The target is a DUF3168 domain-containing protein: MSLDAKKELSAALIKNKELKQLVTGGFHNLVADDVAAFPRVVFSEITNRDQEYRDNHSAASEVRFQLSIFSKADTRKNETEIAKQIDRLMKDLGYGRYDSVDLYETDTKIFHRGMRYVKTFF

The starting binder is a nanobody (VHH): EVQLVESGGGVVQPGGSLRLSCAASGFTLSNGVGYWYRQAAGIERELIASILSDGTTNYVDSVKGRFTISRDNSENTMYLQMNSLRAEDTGLYYCAKEYESPYPRSLADPKDVIVWGQGTLVTVSS

The site is a face of target strands with neighbouring loops and helical segments. The binder's CDR1 and CDR2 hydrogen-bond to the backbone at target Arg97 and Tyr98, CDR3 reaches across Arg64 and Gln66, and framework residues rest on Tyr53 and Phe122. Numbering is sequential along each chain, with no antibody scheme applied. All structures and binding changes here are computed from modelled interfaces, not measured. Each step is compared with the parent, meaning the best design so far.

## Step 1: position 52

When you change leucine 52 to threonine in the binder, predicted affinity rises. This CDR2 leucine lies against target Gly96, Arg97, Tyr98 and Val118, whereas threonine keeps only Gly96 and Tyr98. Elsewhere, binder Pro110 picks up target Ile46. A smaller side chain may let the loop sit more comfortably along the strand, even with less packing. This variant becomes the parent.

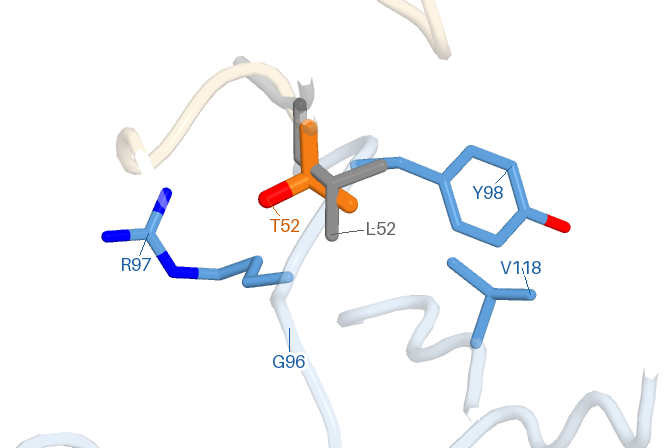
Leucine 52 (gray) to threonine (orange), with target Gly96, Arg97, Tyr98 and Val118 in blue. Only one of the repeated predictions is pictured each time, with dashes for its possible hydrogen bonds; some don't hold up in repeat predictions, and the text doesn't count them.

## Step 2: positions 110 and 112

Against the parent, changing proline 110 to arginine and aspartate 112 to glutamate is predicted to give a better binder. In CDR3, position 110 trades packing on target Ile46 for a salt bridge with Asp99. Binder Asp112 pairs with target Arg64, while the longer glutamate reaches Arg116 and Tyr98, although it also nears the negative Asp50. The new charge pairs plausibly help, but the credit cannot be divided. Both substitutions carry forward.

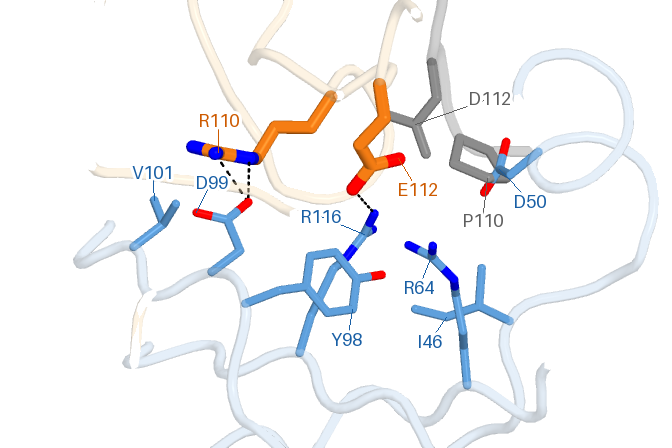
Proline 110 to arginine and aspartate 112 to glutamate, with target residues including Arg64, Tyr98, Asp99 and Arg116.

## Step 3: position 100

The glutamate 100 to isoleucine variant probably binds better, according to the model. The CDR3 glutamate puts a negative charge beside target Asp99. Isoleucine removes that likely repulsion and packs against Tyr98 and Asp99. Binder Glu98 also gains a salt bridge with target Arg49, and binder Arg110 a backbone hydrogen bond with target Arg116, while a little packing is lost elsewhere in CDR3. Ile100 stays in the parent.

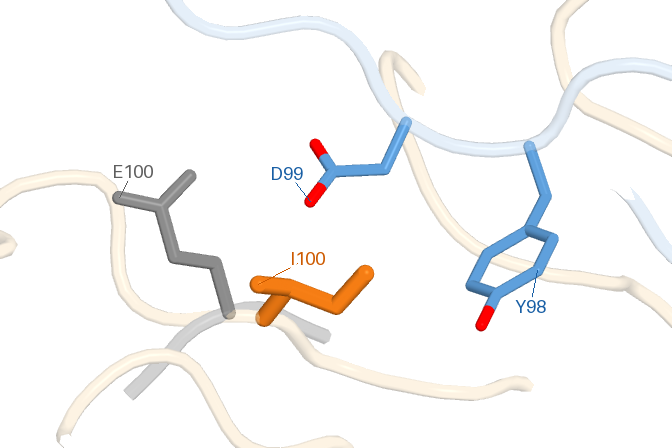
Glutamate 100 to isoleucine, beside target Tyr98 and Asp99.

## Step 4: positions 52 and 59

Think of threonine 52 to aspartate plus tyrosine 59 to arginine as a large downgrade to predicted binding. In the parent's CDR2, Thr52 sits on target Gly96 and Tyr98, and Tyr59 only grazes Phe122. The variant cannot be placed reliably on the target, so there are no new contacts to read. Burying a charge at 52 could be costly, but either substitution may be responsible. Neither is kept.

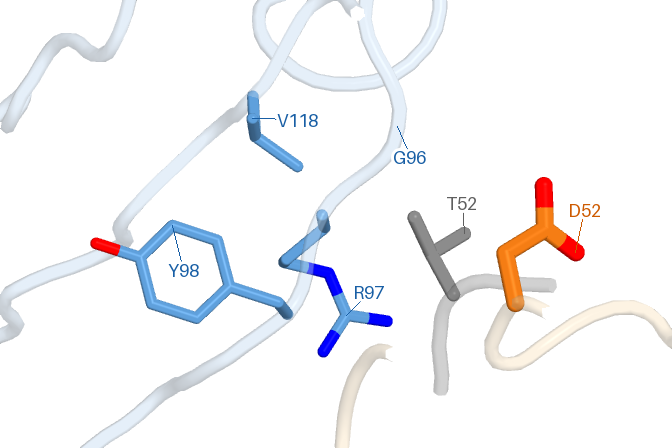
Threonine 52 to aspartate, with target Gly96, Arg97, Tyr98 and Val118.

## Step 5: position 58

If you change asparagine 58 to glutamate, binding is expected to drop sharply. Both side chains reach from CDR2 to target Thr120 and Phe122, so the local contacts do not explain it, though a charge may sit poorly beside that ring. Farther off, binder Glu98 loses target Arg49, Leu107 loses target His112, and Arg110 loses target Val101, suggesting that CDR3 shifts. The parent keeps Asn58.

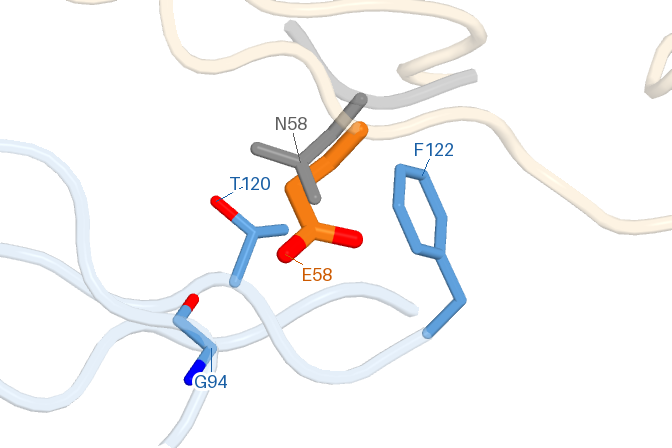
Asparagine 58 to glutamate, with target Gly94, Thr120 and Phe122.

## Step 6: position 98

When you swap the binder's glutamate 98 to tyrosine, modelled affinity falls. This CDR3 glutamate forms salt bridges with target Arg49 and Arg64, and the ring replaces them with packing on Gln51 and Arg64. Binder Arg110 also loses its backbone hydrogen bond with target Arg116. Packing alone seems a poor exchange for charge pairing in this polar patch, and Glu98 remains.

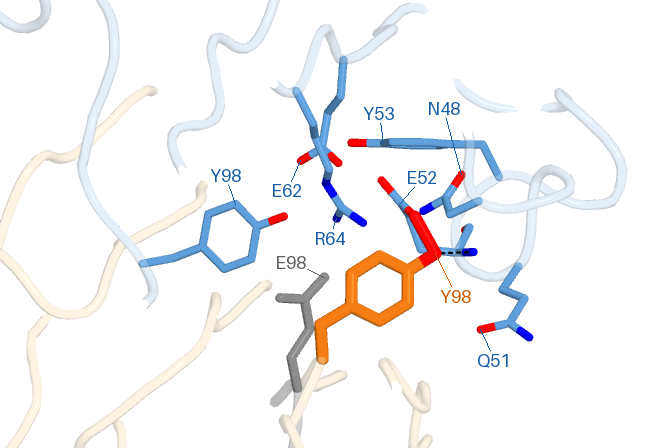
Binder glutamate 98 to tyrosine, among target residues including Gln51, Glu62 and Arg64.

## Step 7: position 107

Compared with the parent, leucine 107 to tyrosine is predicted to leave binding about unchanged. The CDR3 leucine covers target Gln66, Val101, Leu103 and His112 and makes a backbone hydrogen bond with Arg116. Tyrosine keeps all of this and adds packing, plus hydrogen bonds to target Asp99 and the Gly114 backbone. Those bonds may merely repay the cost of taking the hydroxyl out of water. Leucine is retained.

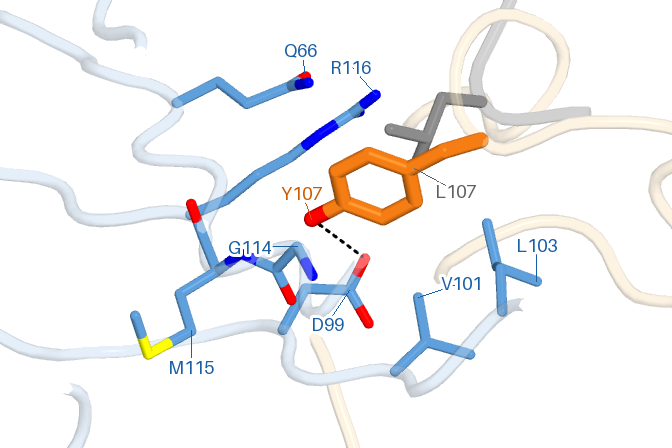
Leucine 107 to tyrosine, with target residues including Gln66, Asp99, Val101, Leu103 and Gly114.

## Step 8: position 35

The tyrosine 35 to arginine variant probably binds worse, going by the prediction. The CDR1 tyrosine hydrogen-bonds to both target Glu62 and Arg64. Arginine forms a salt bridge with the first but brings a like charge to the second, so a neutral hydroxyl appears to suit the mixed pair better. In the framework, Leu47 loses target Ala60 while Glu44 gains target His57. The substitution is dropped.

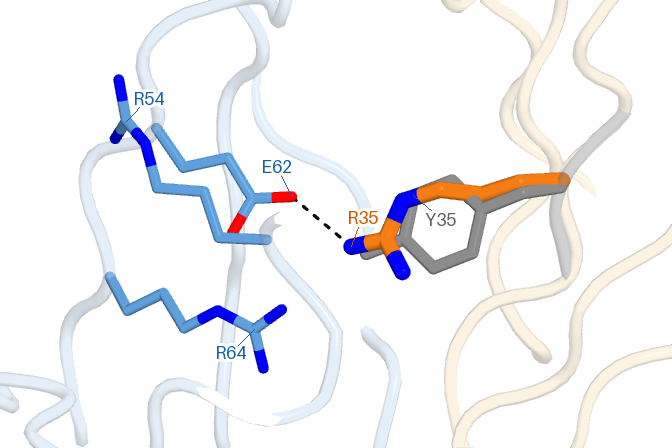
Tyrosine 35 to arginine, with target Arg54, Glu62 and Arg64.

## Step 9: position 110

Think of arginine 110 to lysine as a downgrade to computed binding. The binder's arginine lies on target Asp99 and Val101, with a salt bridge to Asp99 and a backbone hydrogen bond with Arg116. Lysine holds no lasting contact, and binder Glu112 stops packing against target Tyr98. Positive charge alone seems insufficient, perhaps because arginine's broad, flat end can pack and hydrogen-bond at once. Arg110 stays.

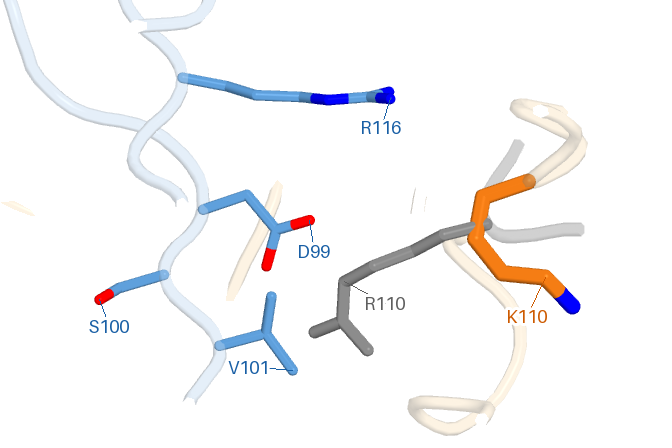
Arginine 110 to lysine, with target Asp99, Ser100, Val101 and Arg116.

## Step 10: position 34

If you change glycine 34 to alanine, predicted binding stays about flat. Neither residue at this CDR1 position makes a steady contact with the target, though neighbouring Tyr35 gains packing on target Tyr53. There appears to be room for a methyl group but little use for it. The parent is unchanged.

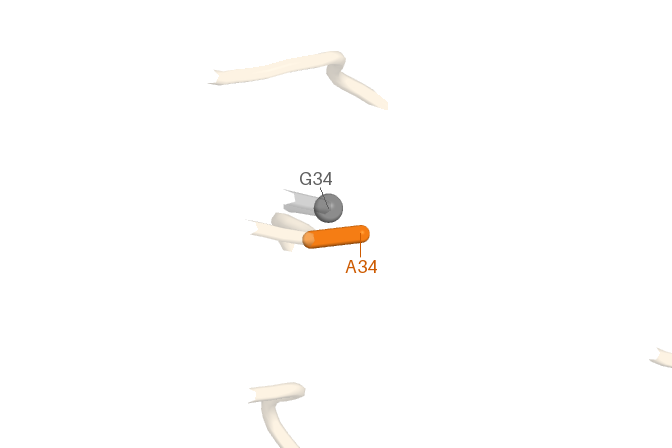
Glycine 34 to alanine, with no target residue close enough to draw.

## Step 11: positions 50 and 114

When you introduce serine 50 to glutamine and isoleucine 114 to tryptophan, predicted affinity falls. In CDR2, glutamine turns a glancing contact with target Thr120 into a hydrogen bond. In CDR3, tryptophan gives up isoleucine's packing on target Tyr53 and only brushes Arg49. Binder Arg110 loses its backbone bond with target Arg116, and Glu112 its packing on target Tyr98. The bulky ring may disturb the loop, but the substitutions are not tested separately. Both are discarded.

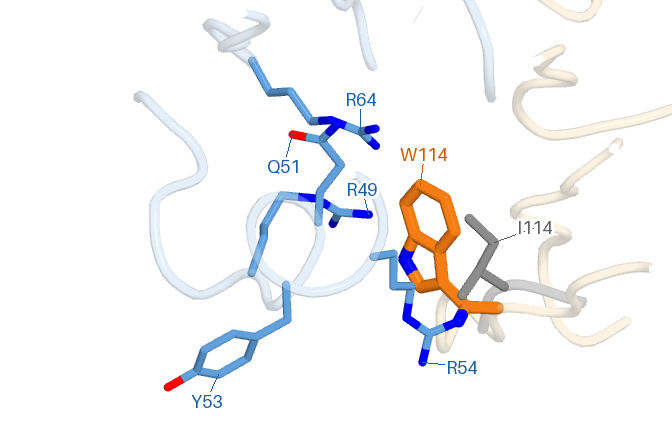
Isoleucine 114 to tryptophan, with target residues including Arg49, Tyr53 and Arg54.

## Step 12: position 103

Against the parent, tyrosine 103 to asparagine is predicted to give a roughly equal binder. This CDR3 tyrosine has no persistent target contact in the parent, and asparagine only skims target Leu103. Binder Leu107 adds a contact with target Gly114. The ring seems to contribute little, and the parent stands.

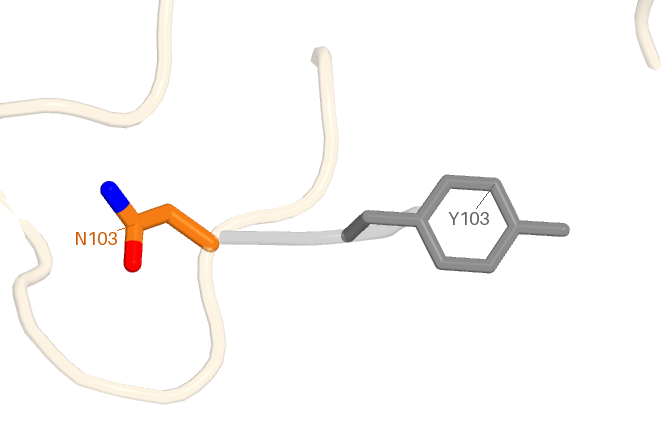
Binder tyrosine 103 to asparagine, with the old binder laid onto the new pose and no target residue near enough to draw.

## Step 13: position 110 again

The arginine 110 to leucine variant probably binds worse in the model. Leucine rests against target Arg116 but loses the backbone hydrogen bond there, along with the Asp99 salt bridge and Val101 packing. Binder Ile114 also comes off target Tyr53. Taken with the lysine result, this suggests that the position needs both arginine's charge and its shape. Leucine is not adopted.

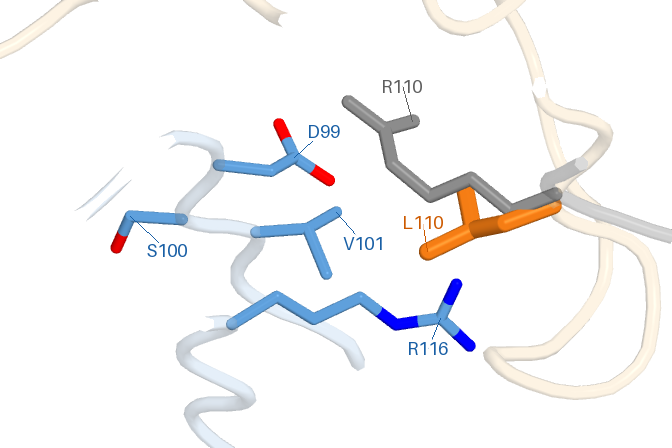
Arginine 110 to leucine, with target Asp99, Ser100, Val101 and Arg116.

## Step 14: position 111

Think of lysine 111 to arginine as a neutral substitution for predicted binding. Either CDR3 side chain only just reaches target Asn48, so the swap preserves the charge at a peripheral spot and adds nothing evident. The parent keeps lysine.

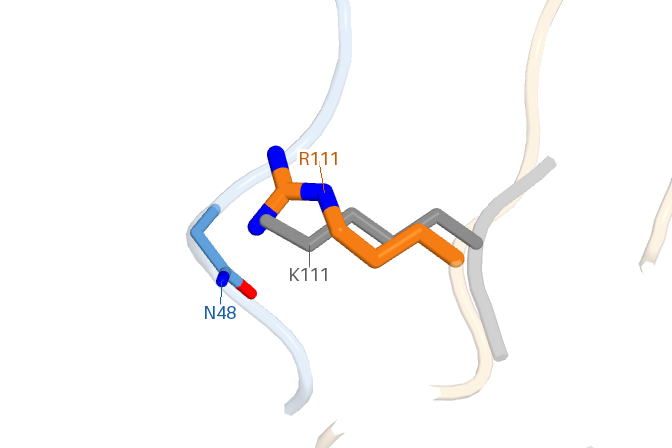
Lysine 111 to arginine, near target Asn48.

## Step 15: positions 53 and 98

If you apply serine 53 to tyrosine and glutamate 98 to arginine to the binder, binding is expected to stay about level. In CDR2, tyrosine still lies against target Tyr98 but loses serine's hydrogen bonds to the Arg97 and Tyr98 backbone. The new arginine exchanges salt bridges with target Arg49 and Arg64 for one with Glu62, while sitting against the like-charged Arg64.

Around them, binder Asn31 and Ile100 gain packing, Thr52 loses some, and Tyr35 and Leu107 give up hydrogen bonding to target arginines. Gains and losses may cancel, so neither substitution can be called neutral on its own. Neither carries forward.

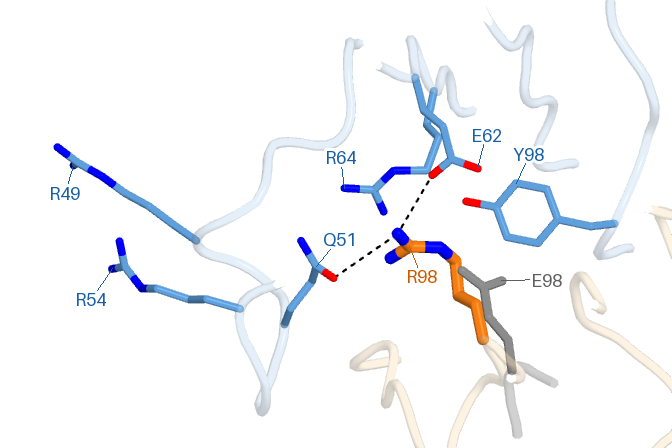
Binder glutamate 98 to arginine, with target residues including Arg49, Glu62 and Arg64.

## Step 16: positions 53 and 56

When you put in serine 53 to phenylalanine and threonine 56 to serine, computed affinity falls. Phenylalanine touches target Tyr98, but its ring cannot replace serine's hydrogen bonds to the strand. Farther along CDR2, losing threonine's methyl group reduces packing on target Gly96 to a faint contact with Tyr95 and Gly96. Either loss could matter, and the parent is kept.

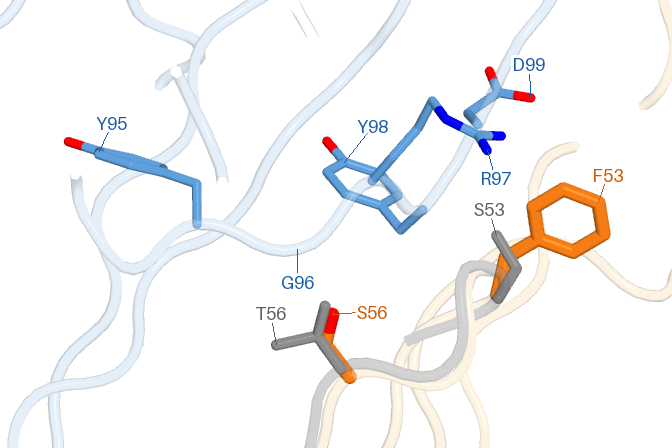
Serine 53 to phenylalanine and threonine 56 to serine, along target Tyr95 through Asp99.

## Step 17: positions 100 and 115

Against the parent, isoleucine 100 to lysine with valine 115 to arginine is predicted to make a far poorer binder. Lysine keeps the packing on target Tyr98 and Asp99 and adds a salt bridge to Asp99. Also in CDR3, Arg115 grazes target Glu52, where valine has no steady contact. These local contacts do not explain the drop. However, binder Glu98 loses target Arg49, and Leu107 loses target Leu103 and His112, so the pair may unsettle the loop. Both are rejected.

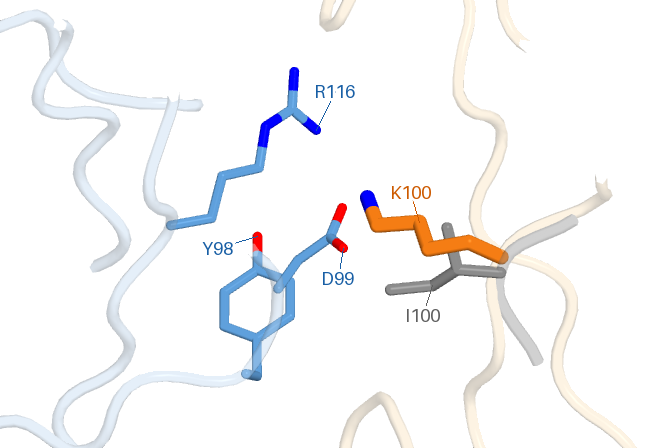
Isoleucine 100 to lysine, with target Tyr98, Asp99 and Arg116.

## The best design and what the target wants

The best design combines leucine 52 to threonine, glutamate 100 to isoleucine, proline 110 to arginine and aspartate 112 to glutamate. It is predicted to bind far better than the start, with a confidently modelled interface.

Its sequence is: EVQLVESGGGVVQPGGSLRLSCAASGFTLSNGVGYWYRQAAGIERELIASITSDGTTNYVDSVKGRFTISRDNSENTMYLQMNSLRAEDTGLYYCAKEYISPYPRSLADRKEVIVWGQGTLVTVSS

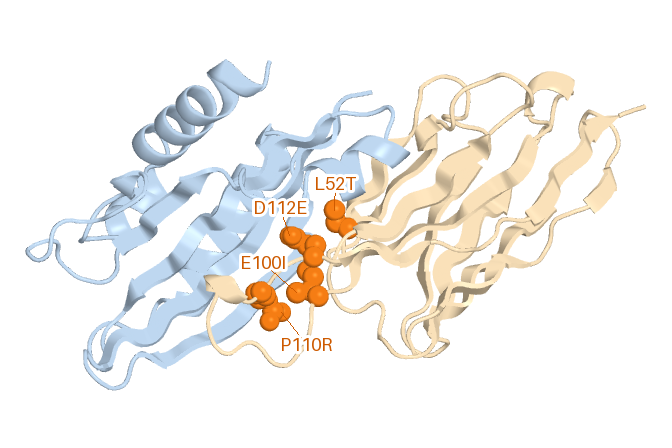
The whole complex, with the target in pale blue, the binder in pale orange and side chains that differ from the start as orange spheres.

Along target Gly96 to Tyr98, the predictions favor backbone pairing through binder Gly32 and Asp54, supported by small polar side chains at 52, 53 and 56. They prefer neutral Tyr35 between target Glu62 and Arg64, and uncharged Asn58 beside target Phe122.

In CDR3, they favor arginine specifically at 110, facing target Asp99, with Glu98 and Glu112 pairing with the target's arginines. Hydrophobic packing comes from Ile100 on target Tyr98, Leu107 on the target patch around Val101, where tyrosine does about as well, and Ile114 on target Tyr53. The substitutions tried at binder positions 34, 103 and 111 make little difference.

The predictions argue against glutamate at binder position 58 or 100, arginine at 35, tyrosine at 98, and lysine or leucine at 110. They also strongly disfavor the paired charged substitutions at 52 and 59, and at 100 and 115. A new salt bridge or hydrogen bond is no guarantee of better predicted binding here, especially when existing CDR3 contacts are lost along the way.